Student: The target is the DUF7226 domain-containing protein from Enterococcus cecorum.

Target sequence: MGLVEKYDNNSRLTSFGKTVKAEEDIYLKNILLIKSILKKRIFRDAFIEYLLYEEINKNKTVRKLMELYKINDTTAQRRFNTIKSWIEWIFLFTNND

Starting minibinder: SARARYRRNKRALEAFFARMEPRFYAFARRARGPATGEEREEERRAFAKLKRFFMRLFDAAEGRFLALVMEAYLIAKERIVRHLAQ

Predicted structure:
Amino acid sequence: MGLVEKYDNNSRLTSFGKTVKAEEDIYLKNILLIKSILKKRIFRDAFIEYLLYEEINKNKTVRKLMELYKINDTTAQRRFNTIKSWIEWIFLFTNND
Amino acid sequence: SARARYRRNKRALEAFFARMEPRFYAFARRARGPATGEEREEERRAFAKLKRFFMRLFDAAEGRFLALVMEAYLIAKERIVRHLAQ
Repeated sequence: MGLVEKYDNNSRLTSFGKTVKAEEDIYLKNILLIKSILKKRIFRDAFIEYLLYEEINKNKTVRKLMELYKINDTTAQRRFNTIKSWIEWIFLFTNND
Repeated sequence: SARARYRRNKRALEAFFARMEPRFYAFARRARGPATGEEREEERRAFAKLKRFFMRLFDAAEGRFLALVMEAYLIAKERIVRHLAQ
């Protein structure tokens, strides 16, 4: 579906991602990553919250992670931190002064 | 030239958003029903933020990948409107 499977180690690429990576164009890769994030429910919701409100509701996102992936609170908190970092990086990439 | 491509693609993207703005509000109306002035203002701000984000993404890619930027907008637009409707 997207450029890289979220839950895989960060080196595994889909066949689509392998095609894009062949040229190593960082801007193409970033656009495709953003497109991929927008297709994943939890990441998409975090992106929207950050776009609209410049913050992500941590407790709500953690609860969604626990429910959707059937993981405990500690694991969901770590997943949330990862999601937050990716979203912030995306906006840093597009909103640098 | 890269500069000519950038200018052509920027004009195309601006035209795209000009066409998409009324469709965004129409979609919001279908999803939310009748809206207060405050809700309409909220919708205007949401579209402006979406447009700004994708214009900046286009600029970061130096005007390349116009179709991918448009596609990403269409995906994001659907989810933003549904978020506002909940």

All structures and binding outcomes here are computed, not measured.

Binder H83, on helix 3, rests against target I48 and hydrogen-bonds to Y53. What happens to affinity with the swap H83R?

Tutor: Predicted affinity holds steady. Arginine keeps the contact with target I48 and trades the hydrogen bond for a salt bridge to E49, apparently an even exchange. The starting design remains the template, our best so far.

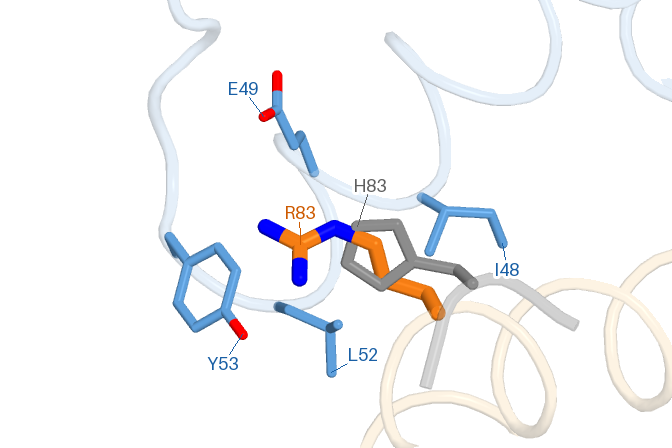
H83R is shown near target I48, E49 and Y53, with the old side chain gray, the new one orange and target residues blue. In every panel, a dashed line is a polar contact in that particular model; the description keeps to bonds found in a majority of the models.

Student: Binder A46, on helix 2, just grazes target L52. Is the A46W mutant better, worse or the same as the template?

Tutor: Worse, by prediction. Tryptophan does lie against target L52, but its ring may be too bulky here.

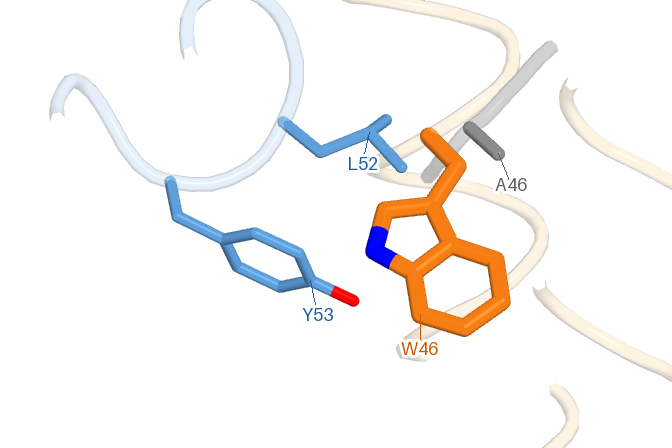
A46W is shown beside target L52 and Y53.

Student: Binder K49, on helix 2, touches target L51 and L52 and hydrogen-bonds to the L52 backbone. Does K49R bind more tightly or more loosely?

Tutor: Neither; it is expected to bind about as well. Arginine touches both target leucines, shifts the backbone bond to L51 and adds a salt bridge to E54. Either long, positive side chain seems to serve.

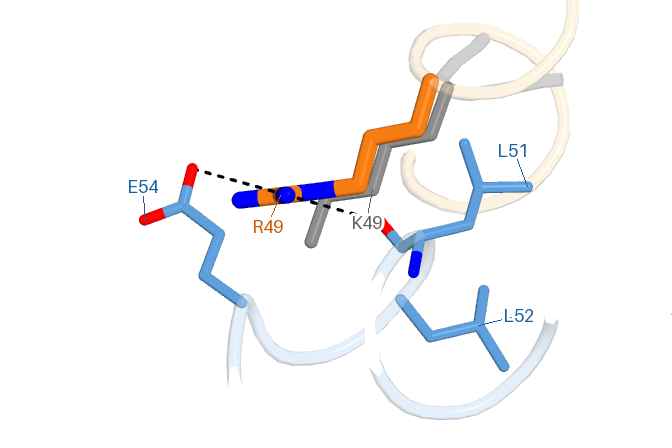
K49R appears with target L51, L52 and E54.

Student: Binder F53, on helix 2, nestles among target I34, F47, L51, I90, F91 and T94. What does F53M do to affinity?

Tutor: Computed affinity falls. Methionine reaches only target F47, F91 and T94. A slim, flexible chain probably fills this hydrophobic hollow less fully than a ring.

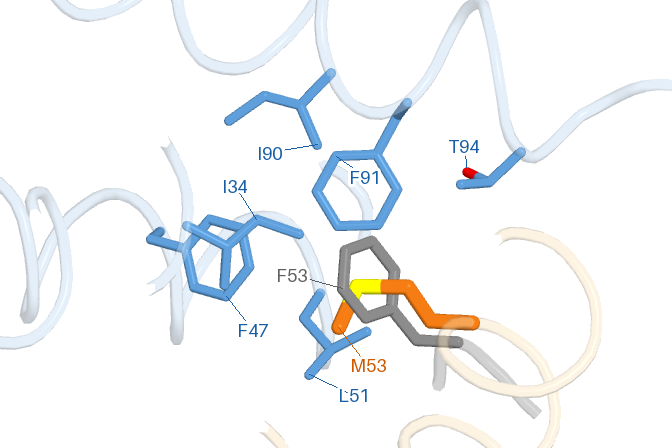
F53M is drawn among target I34, F47, L51, I90, F91 and T94.

Student: Back at binder A46, with its light touch on target L52, is A46L better, worse or the same?

Tutor: Far worse in the predictions. Leucine contacts target L52, but binder F53 loses target L51 and binder I80 loses target L52. Both larger residues may disturb neighboring packing, though size alone cannot explain why leucine costs more than tryptophan.

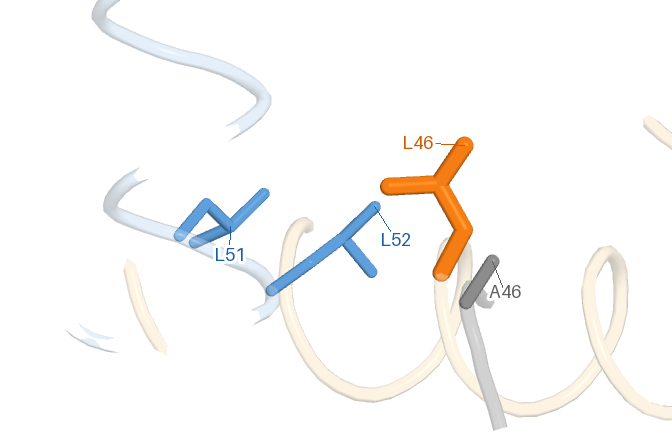
A46L is shown beside target L51 and L52.

Student: Binder I80, on helix 3, sits against target I48, L51 and L52. Does I80K bind more tightly or more loosely?

Tutor: Far more loosely, the predictions say. No reliable bound arrangement emerges, so the new contacts are unknown. The likely problem is burying a charge among hydrophobic side chains.

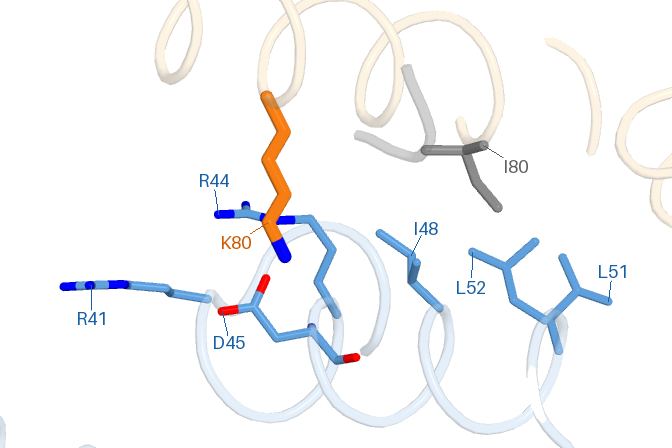
I80K is overlaid on the template's pose, near target R44, I48, L51 and L52.

Student: Binder A60, on helix 2, touches target Y27 and F93. What happens to affinity with A60R?

Tutor: Predicted affinity rises. Arginine lies along target Y27 and T94 and hydrogen-bonds to the backbone of F93 and N96. Its length probably gives it polar partners that alanine cannot reach. A60R joins the template.

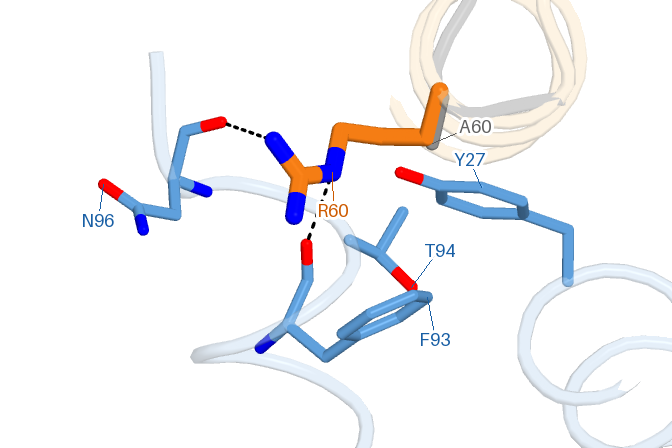
A60R is shown with target Y27, F93, T94 and N96, with the alanine version overlaid on the mutant's pose.

Student: Binder R79, on helix 3, contacts target I48 and the similarly charged R44. Is R79G better, worse or the same?

Tutor: Better, as modelled. Glycine hardly meets either residue, while binder L68 gains target I31 and binder F53 loses target I34 and L51. Relief from charge repulsion, crowding or both may explain the gain. The template now carries A60R and R79G.

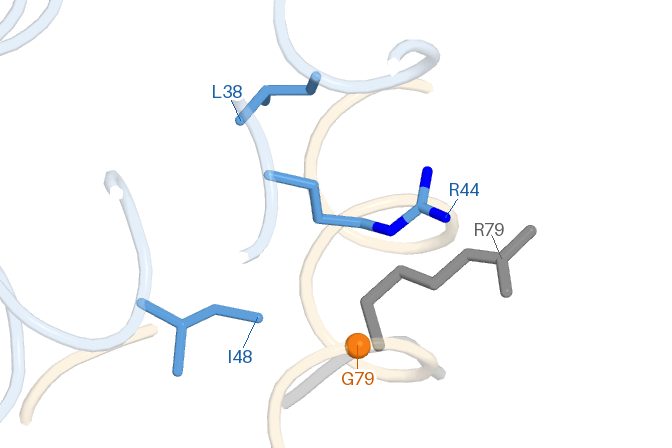
R79G appears with target L38, R44 and I48.

Student: In this template, binder R60 touches target Y27, F93 and N96, hydrogen-bonds to Y27 and the F93 backbone, and forms a salt bridge with D97. Does R60K bind more tightly or more loosely?

Tutor: Neither; predicted binding is similar, and arginine stays. Lysine still lies against target Y27, F93 and N96 without those polar bonds. A long, positive side chain may therefore matter more than any particular bond.

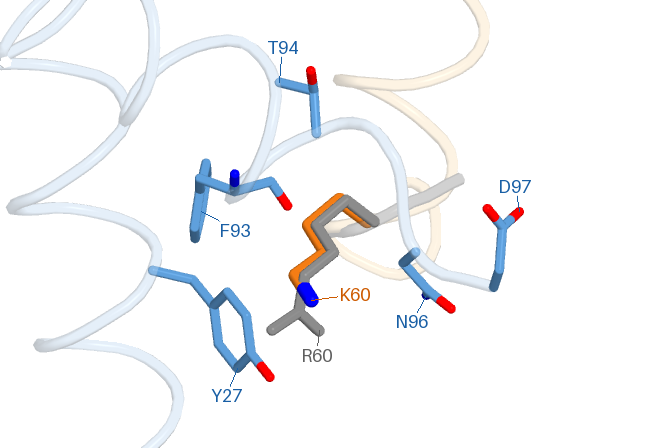
R60K is drawn with target Y27, F93, N96 and D97.

Student: Binder R56, on helix 2, hydrogen-bonds to target N95. How does affinity respond to R56S?

Tutor: Computed affinity holds steady. Serine bonds to target N96 instead, suggesting that this position needs neither length nor charge.

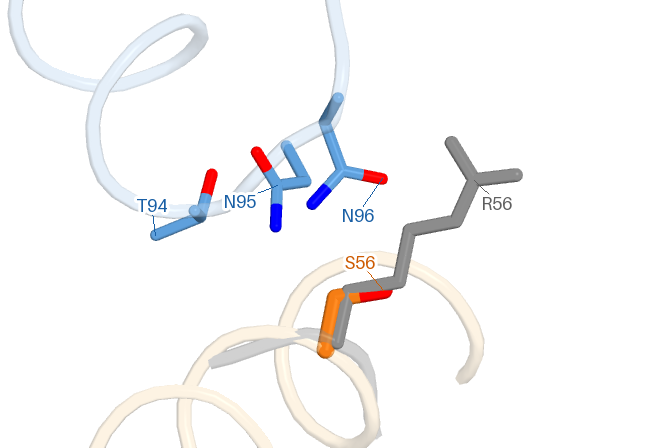
R56S is shown near target T94, N95 and N96.

Student: Binder F53 now contacts target F47, I90, F91 and T94. Is F53T better, worse or the same?

Tutor: It is predicted to be far worse. Threonine only brushes target L51, F91 and T94. Small and partly polar, it probably leaves the hollow even emptier than methionine does.

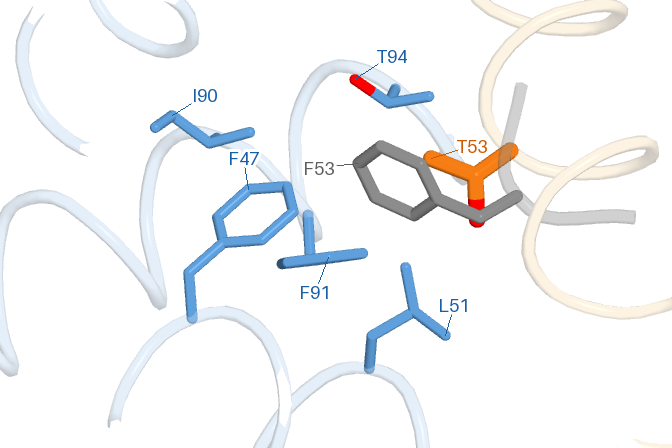
F53T is drawn among target F47, L51, I90, F91 and T94.

Student: Binder R32, on helix 1, makes no lasting contact with the target. Does R32K tighten or loosen binding?

Tutor: Neither, by prediction. Lysine also stays clear of the target, as fits a conservative swap away from the interface.

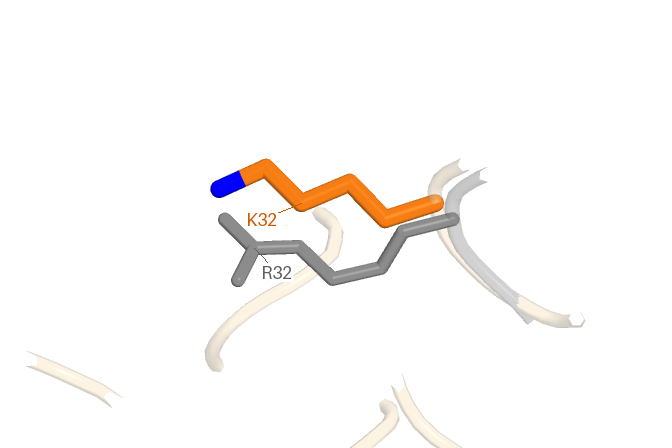
R32K is shown with no target residue close enough to draw.

Student: Binder L57, on helix 2, leans on target F93 and T94. What happens to affinity with L57E?

Tutor: Modelled affinity falls. Glutamate hydrogen-bonds to target N30 and T94 and touches I34 and T94, but loses F93. The bonds probably cannot repay that loss and the cost of drawing a charge out of water.

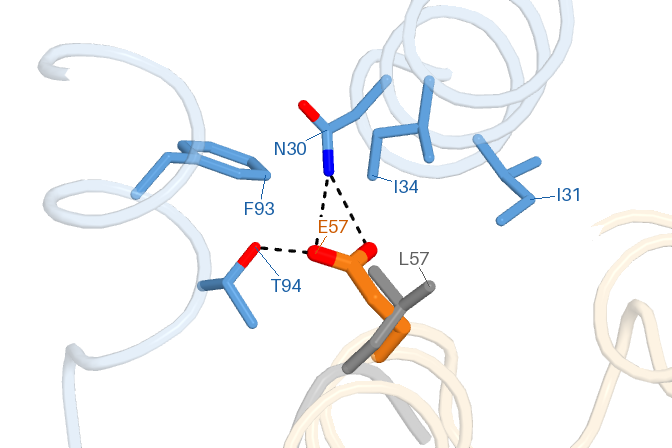
L57E appears with target N30, I34, F93 and T94.

Student: Binder I75, on helix 3, lies against target K35, L38 and K39. Is the I75W mutant better, worse or the same?

Tutor: About the same, as computed. Tryptophan keeps target L38 and K39, while binder L68 and A72 pick up target K35. The flexible lysines may make room for the ring.

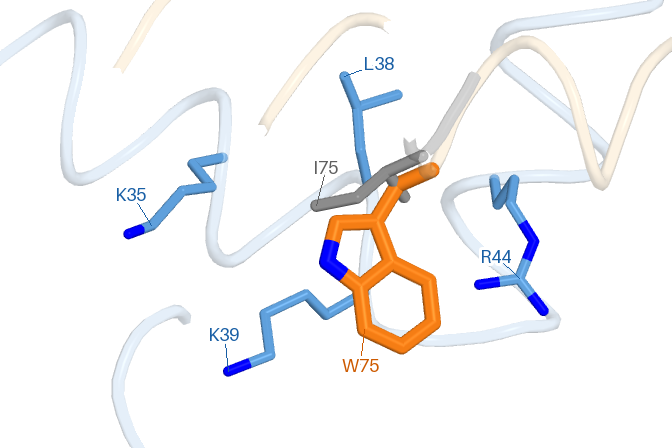
I75W is shown beside target K35, L38 and K39.

Student: Returning to binder L57 and its contacts with target F93 and T94, does L57Y bind more tightly or more loosely?

Tutor: More loosely, in the predictions. Tyrosine touches target Y27, N30, I31 and T94 and hydrogen-bonds to the Y27 backbone, but both it and binder R60 lose target F93. As with glutamate, new contacts seem a poor substitute for leucine's fit against that ring.

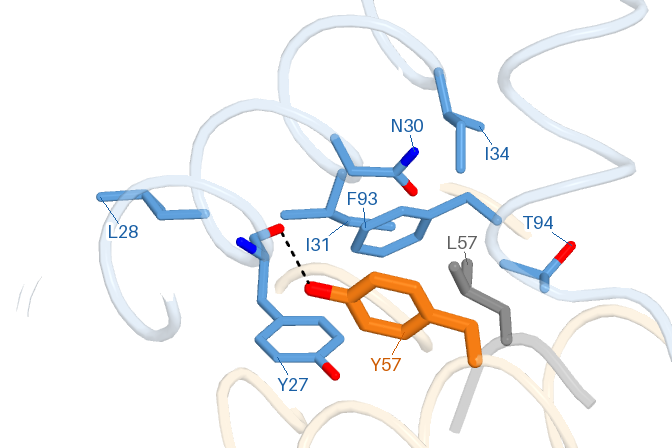
L57Y is drawn with target Y27, N30, I31, F93 and T94.

Student: What happens to affinity when I75F replaces the binder isoleucine resting on target K35, L38 and K39?

Tutor: Expected affinity holds steady. Phenylalanine keeps all three contacts. This surface appears to accept various hydrophobic side chains without rewarding extra size, and isoleucine stays.

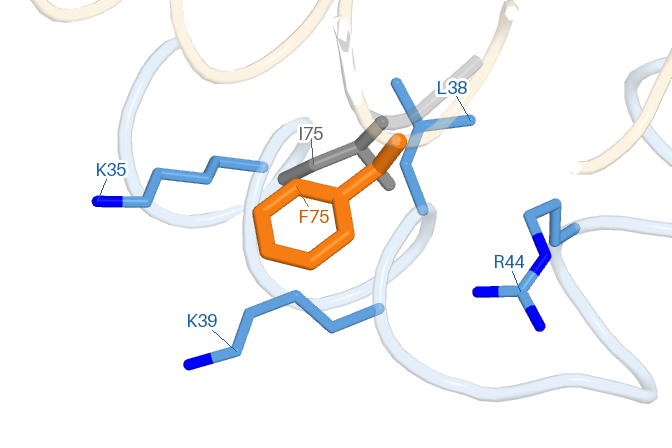
I75F appears beside target K35, L38 and K39.

Student: Binder G79 scarcely reaches target R44 and I48. Is G79Q better, worse or the same?

Tutor: Worse, by prediction. Glutamine touches both and hydrogen-bonds to target R44, but binder R60, F65 and L68 lose target F93, Y27 and I31, respectively. Since neutral glutamine also trails glycine, charge is unlikely to be arginine's only problem. A long side chain here may change how the binder sits.

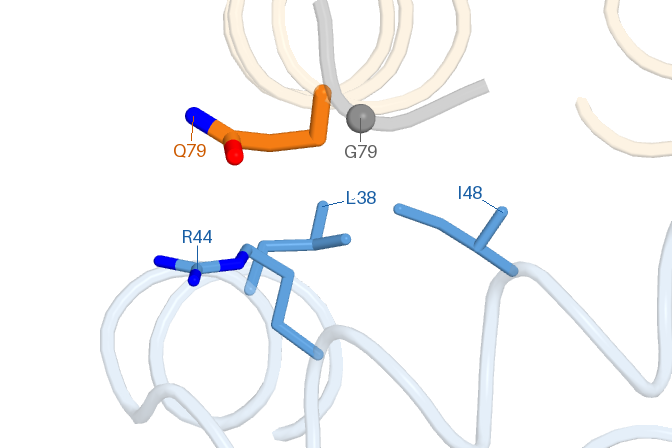
G79Q is shown with target L38, R44 and I48.

Student: Binder R64, in a loop, skims target E24 and Y27. Does R64M bind more tightly or more loosely?

Tutor: Neither; it is modelled to bind about as well. Methionine settles against both residues while binder R60 loses its packing against target Y27, so the changes may cancel.

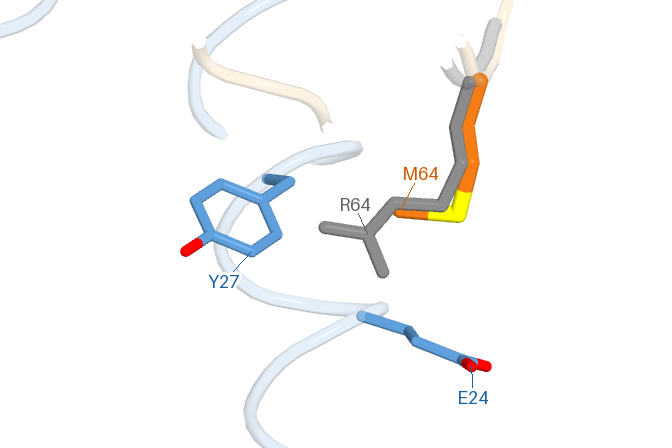
R64M is drawn near target E24 and Y27.

Student: And what does R64Y do to affinity, replacing the same binder arginine at the fringe of target E24 and Y27?

Tutor: Predicted affinity holds steady. Tyrosine only grazes target E24, suggesting that this position contributes little.

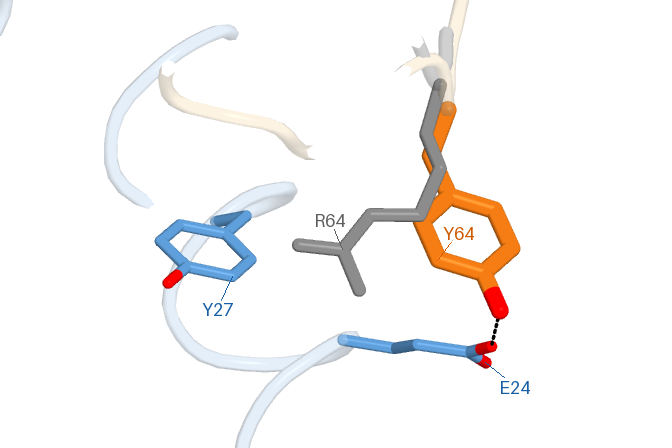
R64Y is shown near target E24 and Y27.

Student: Which design is best overall?

Tutor: The template carrying A60R and R79G. It is predicted to bind far better than the starting design, and its interface is modelled with confidence.

Final sequence: SARARYRRNKRALEAFFARMEPRFYAFARRARGPATGEEREEERRAFAKLKRFFMRLFDRAEGRFLALVMEAYLIAKEGIVRHLAQ

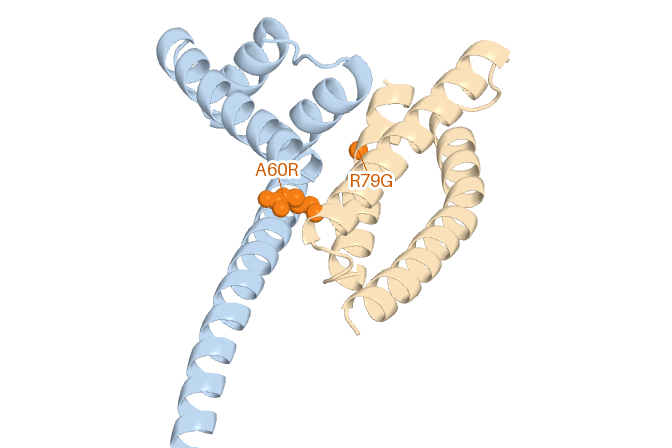
The whole complex is shown with the target pale blue, the binder pale orange and the swapped positions, 60 and 79, as orange spheres.

Student: What does this target want from a binder?

Tutor: The predictions favor a well-fitted hydrophobic center. That means phenylalanine at binder position 53 against target F47, I90 and F91, leucine at 57 against target F93, and isoleucine at 80 against target I48 and L52. Around it, they favor a long, positive side chain at binder position 60, reaching target Y27, F93 and N96, and small residues where space seems tight: alanine at 46 and glycine at 79.

Binder position 75 accepts larger hydrophobic residues, while 32, 49, 56, 64 and 83 tolerate the swaps tried. The predictions argue against shrinking 53, putting glutamate or tyrosine at 57 or lysine at 80, and adding bulk at 46 or 79. An extra hydrogen bond or salt bridge does not by itself promise higher predicted affinity, especially when it comes at the expense of hydrophobic packing.